# Designing a minibinder against a Bacteroidota WG repeat protein

The target is a WG repeat protein from Bacteroidota.

Target sequence: MKVKILIYLCLFVLTSNSLYAQYSYTMVNDSAGIYLTFEDFEAGKLTNGFKPYQKNYSLWPQGFFKNKDIELKTPDTSVIYRRSDIWGYTDHKGRLIRVFNDKHYKVLCDKGLIIYIIYSPTRTSYHFSKTLNDPINRLTKNNLAAIYIDNPDLLQRINSIKKKHWLTWDVKKESYFINELFLE

Starting binder, the first reference: MKKWEQLVLPYLYNGPEYGAEGIRKNLTPEELEEMEEFFREEAKRYISGEDNDEDDEPSPFVMAHVEALKAE

This is the structural model for those sequences.
């Protein structure tokens, strides 16, 4: 029994790598570092910038605990950035993270509608904003209806797609199906 | 937060380079059993339909246990 469970967990984790890759697309950048403000992000101005995967560099939330600040480790020093003091960062693997209301939102797609993901051990939740400088809300029919109330044709097109298909990845367009509705 | 809960989050955020071996190496057999039972119980709750949230999805760890339970 216990030996079979441990073997199954190993297979599960390997299978989850496949599911994780199929399930979560991530924009990857060729530079890592801190964006102190949205204006810095728009200008491409990184504070303490470095190359992704640079040896002995990491840029990551402290200890993976909820509500943790961001720690930049280098061979010489360690610097802590408070979540309230920055717009966001590109981590040591080149993934863009926006900080909003003390949470770390990984950006999945920025084409017409900004899509974010937050992981927990048991749940995966998706979020959106109109732009990378607008408030982030959970990706729900009610939130989309409230935020896009002045565009009923768009809302009708959104409602014509089952929610389980909103985040189907279109390889050719490098976006989700729901993004395509916002690009027209 | 349990030690295994802290190890699962890096896998979810970082992907395959953390791997199954990293989790197994850092947990005792008792901790592994606790983690497996936790995800198995979450999978049973999901299959029952009780408290399912249509706006969120189960994590990859919960979903793998759902598939395992369906195969039983």
């Amino acid at each position: 029994m216990k030996v079979k469970i441990l073997i199954y967990l190993c297979l599960f984790v390997l299978t989850s790598n496949s599911l994780y890759a199929q399930y979560s697309y991530t924009m990857v950048n060729d530079s890592a570092g801190i964006y102190l403000t949205f204006e810095d992000f728009e200008a491409g101005k990184l504070t303490n910038g470095f190359k992704p995967y640079q040896k002995n560099y990491s840029l990551w939330p402290q200890g993976f605990f909820k509500n943790k600040d961001i720690e930049l480790k280098t061979p010489d020093t360690s610097v802590i950035y408070r979540r309230s003091d920055i717009w966001g960062y590109t981590d040591h693997k080149g993934r863009l993270i926006r900080v909003f209301n003390d949470k770390h939102y990984k950006v999945l797609c920025d084409k017409g509608l900004i899509i974010y993901i937050i992981y927990s051990p048991t749940r995966t939740s998706y979020h959106f904003s109109k732009t990378l400088n607008d408030p982030i809300n959970r990706l729900t029919k009610n939130n989309l209806a409230a935020i896009y109330i002045d565009n009923p044709d768009l809302l009708q097109r959104i409602n014509s797609i089952k929610k389980k298909h909103w985040l189907t990845w279109d390889v050719k367009k490098e976006s989700y199906f729901i993004n395509e509705l916002f690009l027209e | 937060m349990k030690k295994w809960e802290q190890l699962v989050l890096p896998y979810l955020y970082n992907g395959p380079e953390y791997g199954a071996e990293g989790i197994r190496k850092n947990l005792t057999p008792e901790e592994l059993e606790e983690m497996e039972e936790f995800f198995r119980e979450e999978a049973k709750r999901y299959i029952s339909g009780e408290d399912n949230d249509e706006d969120d999805e189960p994590s990859p760890f919960v979903m793998a246990h759902v598939e395992a339970l369906k195969a039983e």

All structures and binding outcomes here come from computed predictions, not measurements.

## Trial 1

Problem: Binder E54 grazes target K163, binder F61 rests against target F12, and binder A68 has no lasting partner. What does E54D/F61Y/A68E do?

Solution: Predicted affinity falls, and the reference stays. The variant cannot be placed reliably on the target, so contacts cannot show which replacement is responsible.

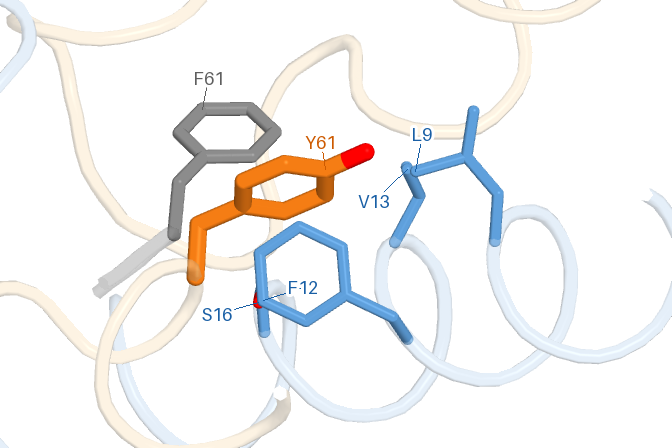
F61Y overlaid on the reference pose, with the old side chain gray, the new one orange, and target L9, F12, V13 and S16 blue. Here and below, any dashes link polar atoms that lie close in one sampled model; only those that persist from model to model count as bonds in the text.

## Trial 2

Problem: P10, in the binder's first helix, lies against target F64. How does P10L fare?

Solution: It scores far above the reference and replaces it. Leucine still meets target F64, but the binder shifts, and its E33, E36 and D56 gain contacts with target K4, Y8 and S125, respectively. Leucine probably offers the aromatic ring a better nonpolar surface while restoring the helical backbone hydrogen bond that proline cannot donate.

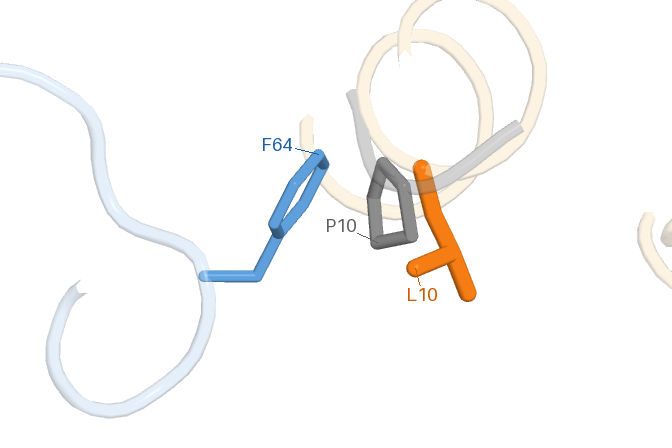
P10L beside target F64.

## Trial 3

Problem: Binder loop residue S59 hydrogen-bonds to the backbone of target P121 and T122, while binder A20 and D51 lack steady partners. What follows from A20P/D51N/S59T?

Solution: The set is predicted to be beneficial and is kept. Binder T59 retains both bonds and extends its packing to target P121 and R123; binder P20 and N51 only brush the target. Threonine's extra methyl may improve the fit, though its effect is not isolated.

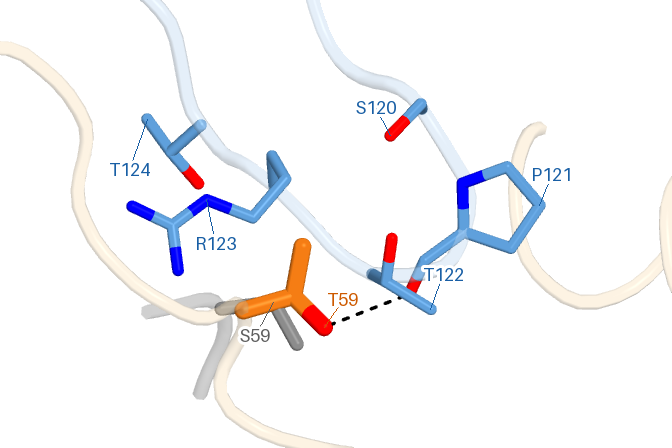
S59T alongside the target stretch from S120 to T124.

## Trial 4

Problem: Binder V8 touches target P121, binder E17 forms a salt bridge with target K93, and binder R24 has no steady contact. Where does V8F/E17L/R24P land?

Solution: It scores far below the reference and is dropped. No dependable pose emerges. Crowding by phenylalanine, a lost charge pair and proline within the second helix are all possible causes.

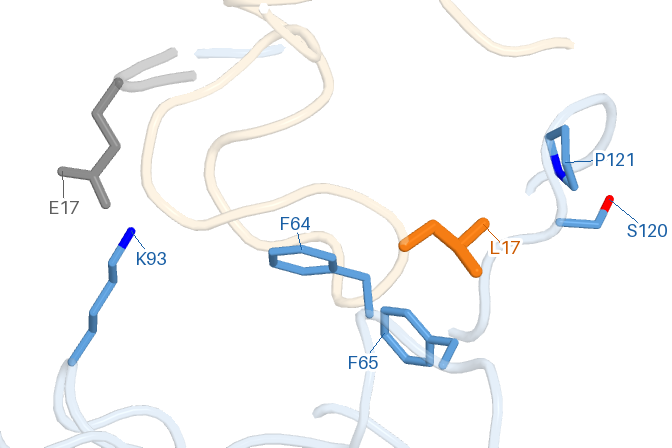
E17L overlaid on the reference pose, with target F64, F65, K93 and P121.

## Trial 5

Problem: E42, in the binder's third helix, leans on target T122. Does E42S matter?

Solution: It is predicted to be neutral and is not adopted. Serine hardly reaches target T122, and some contacts elsewhere fade, suggesting that glutamate's packing here contributes little.

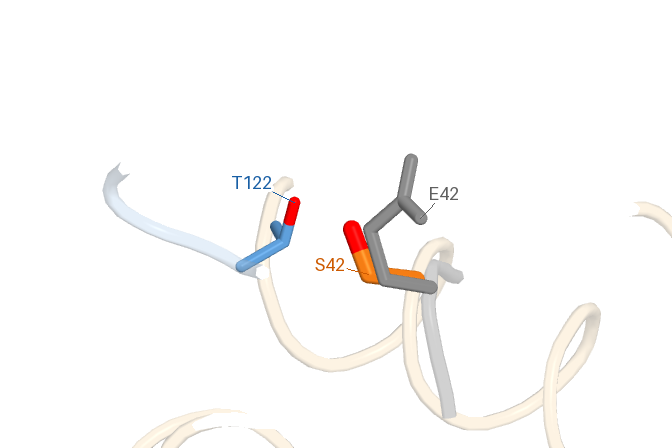
E42S beside target T122.

## Trial 6

Problem: Y11, in the binder's first helix, sits against target L19; binder G22 and M63 make no consistent contact. What comes of Y11S/G22H/M63R?

Solution: Predicted affinity rises, and all three carry forward. Binder S11 merely skims target Y20, and the other two remain unengaged. The contacts do not explain the gain.

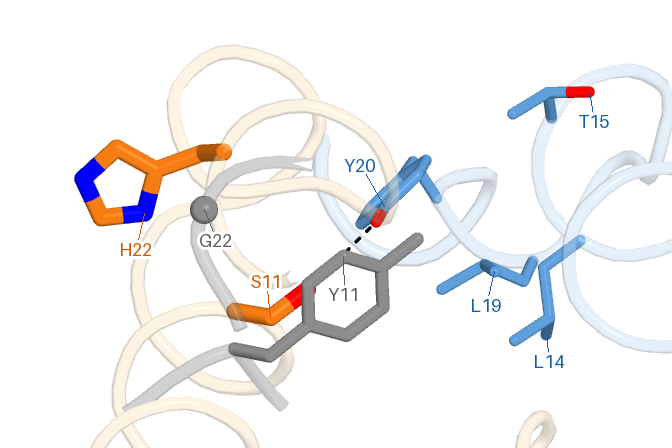
Y11S and G22H with target L14, T15, L19 and Y20.

## Trial 7

Problem: E33, in the binder's third helix, currently has no stable target partner. What does reversing its charge with E33K do?

Solution: Predicted affinity is essentially unchanged, and the reference stands. Lysine finds no partner either, which may be why both charges are tolerated.

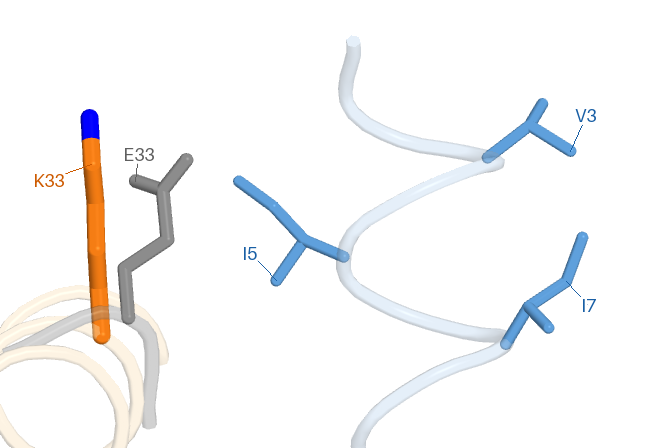
E33K with target V3, I5 and I7.

## Trial 8

Problem: Binder E5 touches target P121, binder N14 hydrogen-bonds to target R95, and binder E36 is unengaged. How does E5Y/N14Y/E36Y compare?

Solution: The variant is expected to be a much weaker binder and is set aside. Its placement is uncertain. A bulky ring may not fit the small polar site of binder N14, but either other tyrosine could be responsible.

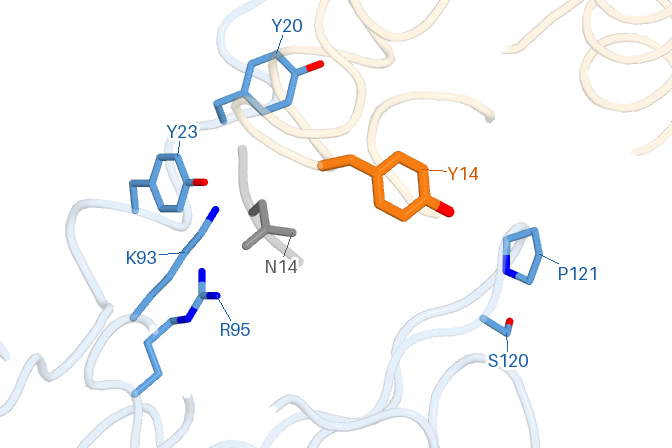
N14Y overlaid on the reference pose, with target Y20, Y23, K93 and R95.

## Trial 9

Problem: D56, in the binder's strand, lies against target R123 and S125 and pairs with target R138. Binder E33 and K70 lack steady contacts. What about E33K/D56E/K70L?

Solution: The combination scores above the reference and takes its place. Binder E56 keeps the packing but trades the salt bridge for a hydrogen bond to target S125, and binder N14 gains one to target H92. Glutamate's longer reach may help; E33K alone is predicted to be neutral, but the remaining credit cannot be divided.

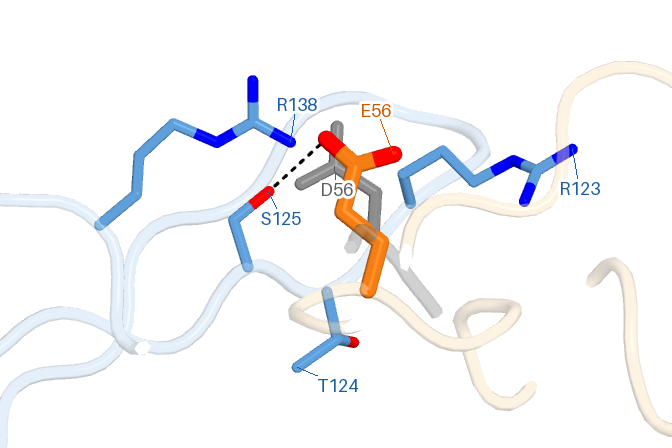
D56E with target R123, T124, S125 and R138.

## Trial 10

Problem: Binder Y13 nestles among target F64, F65 and Y119, hydrogen-bonding to target R95 and the Y119 backbone. Binder G15 and E56 bond to target Y23 and S125, respectively. What results from Y13F/G15S/E56D?

Solution: Predicted affinity falls sharply, so the reference holds. Binder F13 still touches target Y119 but loses the backbone bond and both phenylalanines. Binder S15 loses target Y23, and binder D56 pairs with target R138 again. The missing hydroxyl plausibly matters, as may glycine's flexibility, though neither is tested alone.

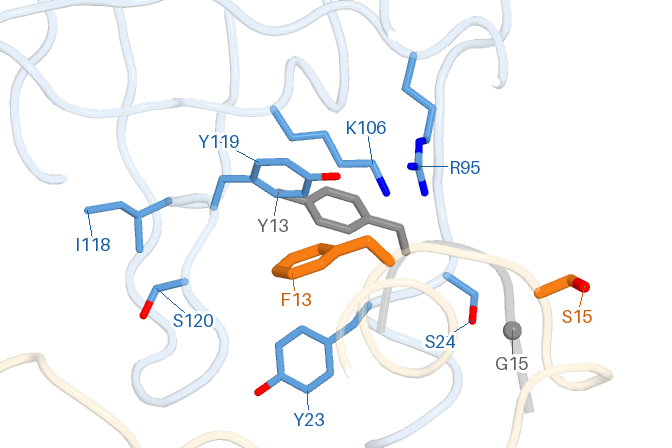
Y13F and G15S, with the old binder overlaid on the new pose, near target Y23, R95, K106 and Y119.

## Trial 11

Problem: In the binder's first helix, Q6 skims the target loop from G63 to K66, L9 fits against target F65, Y119, S120 and P121, and Y13 occupies the neighboring aromatic patch. How does Q6K/L9F/Y13M perform?

Solution: It is predicted to be strongly deleterious and is discarded. The pose changes: binder K6 is unengaged, binder F9 moves toward target W60 and F64, and binder M13 lacks the bond to target Y119. This patch seems to need particular shapes as well as hydrophobicity.

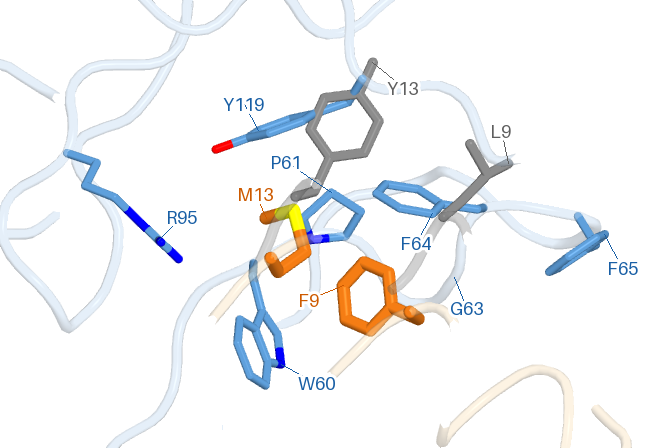
Y13M and L9F with target W60, F64, F65, R95 and Y119.

## Trial 12

Problem: Binder L9 spans target F65 and the Y119 to P121 stretch. What happens with L9V alone?

Solution: The variant scores far below the reference, so leucine stays. Valine holds no steady contact, the binder moves, and its Y13 loses the bond to target Y119. Shorter and branched nearer the backbone, valine probably cannot anchor this helix.

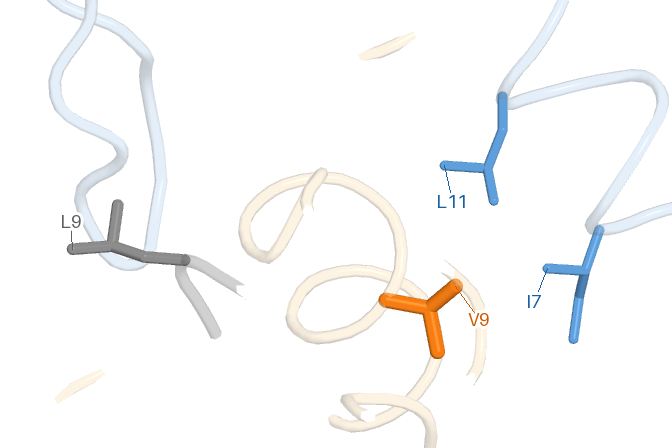
L9V, with the old binder overlaid on the new pose, near target I7 and L11.

## Trial 13

Problem: Binder L12 presses on target Y119, binder F61 grazes target L19, and binder R24 has no regular partner. What does L12Y/R24E/F61L bring?

Solution: Predicted affinity drops steeply, and none is kept. Tyrosine might crowd target Y119, but without a trustworthy pose the cause remains open.

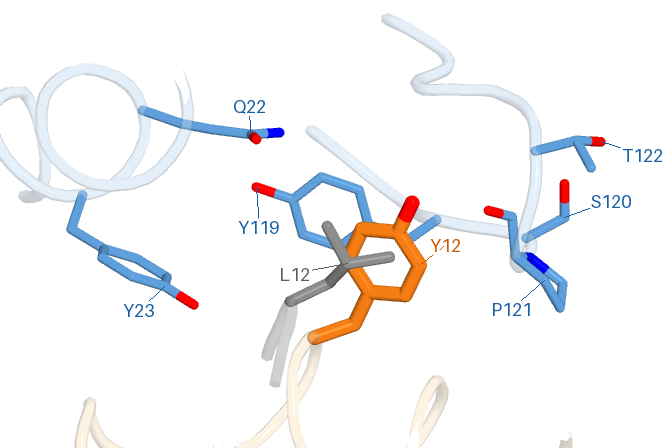
L12Y overlaid on the reference pose, with target Q22, Y23, Y119 and P121.

## Trial 14

Problem: Binder loop residue E54 touches target T140, bonds to the target K141 backbone and pairs with target K163. Binder E36 and R63 brush target L11 and S18, respectively. How does E36N/E54N/R63F fare?

Solution: It is expected to be a weaker binder, leaving the reference unchanged. Binder N54 scarcely reaches target K163, the other two disengage, and binder D55 loses its backbone pairing with target Y126. Losing a long acidic side chain beside lysine is a likely contributor, even though binder D55 takes over the salt bridge.

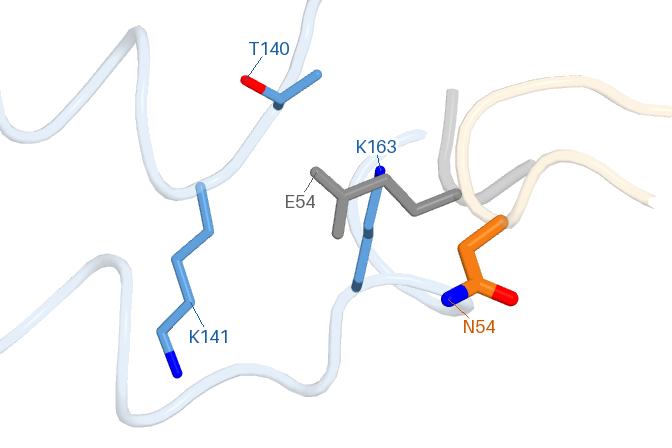
E54N with target T140, K141 and K163.

## Trial 15

Problem: Binder loop residue E50 makes glancing contact with target R123. What does removing its charge through E50Q do?

Solution: The variant scores about level with the reference, which remains. Glutamine has no lasting contact, suggesting that this peripheral charge is dispensable.

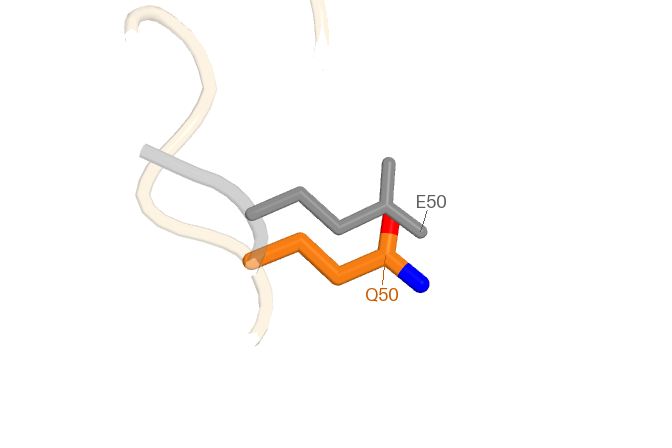
E50Q, with no target residue near enough to draw.

## Trial 16

Problem: Binder Q6 skims the target loop around F64, binder P20 rests on target T15, and binder E56 engages target R123 and S125. What is the effect of Q6E/P20A/E56V?

Solution: The set is predicted to be deleterious and is not retained. Binder E6 disengages, binder A20 meets target L11 and L14, and binder V56 keeps only target R123. Valine's side chain cannot hydrogen-bond to target S125, which may explain part of the decline.

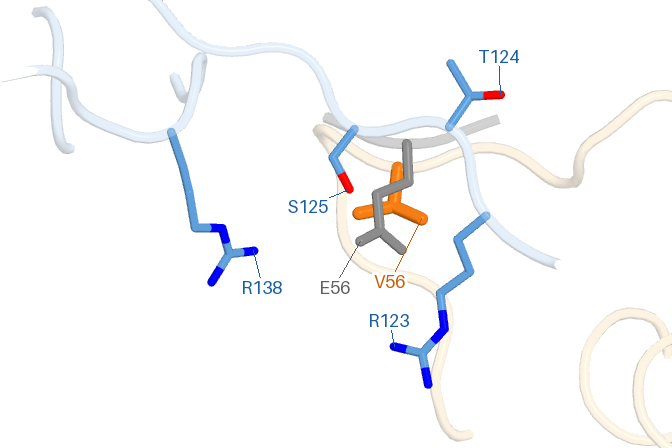
E56V with target R123, T124, S125 and R138.

## Trial 17

Problem: V62, in the binder's fourth helix, sits against target T122. How does V62R compare?

Solution: Predicted affinity falls, and valine stays. Arginine still touches target T122 but brings positive charge near target R123, so repulsion is the likely cost. Binder N14 also loses bonds to target H92 and R95.

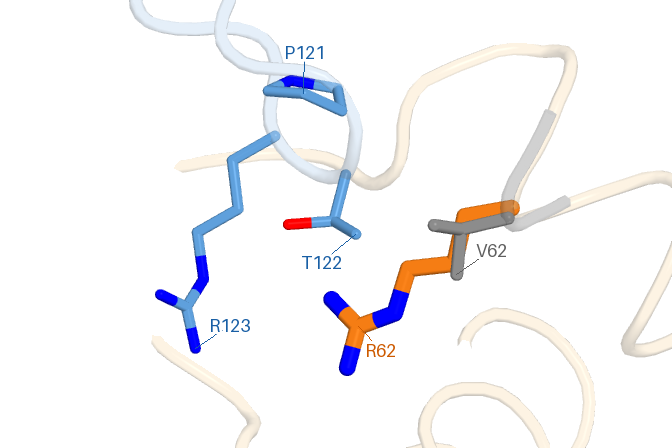
V62R with target P121, T122 and R123.

## The design and its lessons

The best design carries P10L/Y11S/A20P/G22H/E33K/D51N/D56E/S59T/M63R/K70L and is expected to be a far stronger binder than the start.

Final sequence: MKKWEQLVLLSLYNGPEYGPEHIRKNLTPEELKEMEEFFREEAKRYISGENNDEDEEPTPFVRAHVEALLAE

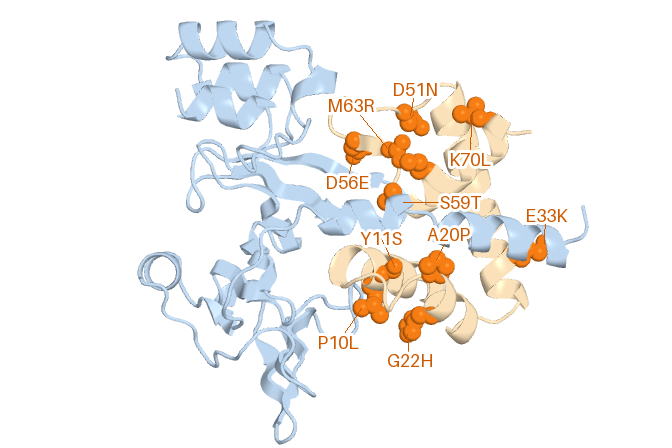
The final complex, with the target pale blue, the binder pale orange and side chains that differ from the start as orange spheres.

The predictions favor a first helix fitted to target W60, F64, F65 and Y119 to P121. Leucines at binder positions 9 and 10 have the clearest support, each from a single replacement. Combined replacements more tentatively support binder L12 for packing, Y13 for its ring and hydroxyl, a small polar N14, and an acidic E17 facing target K93.

They also favor an acidic binder loop and strand, D53 to E57, running along target R123 to Y126 and reaching target R138 and K163. Glutamate appears preferable at binder positions 54 and 56, followed by compact T59 and V62 against target T122. The models disfavor shortening binder L9 or placing arginine at binder position 62 and, less certainly, adding aromatic bulk at binder positions 8, 9, 12 or 14.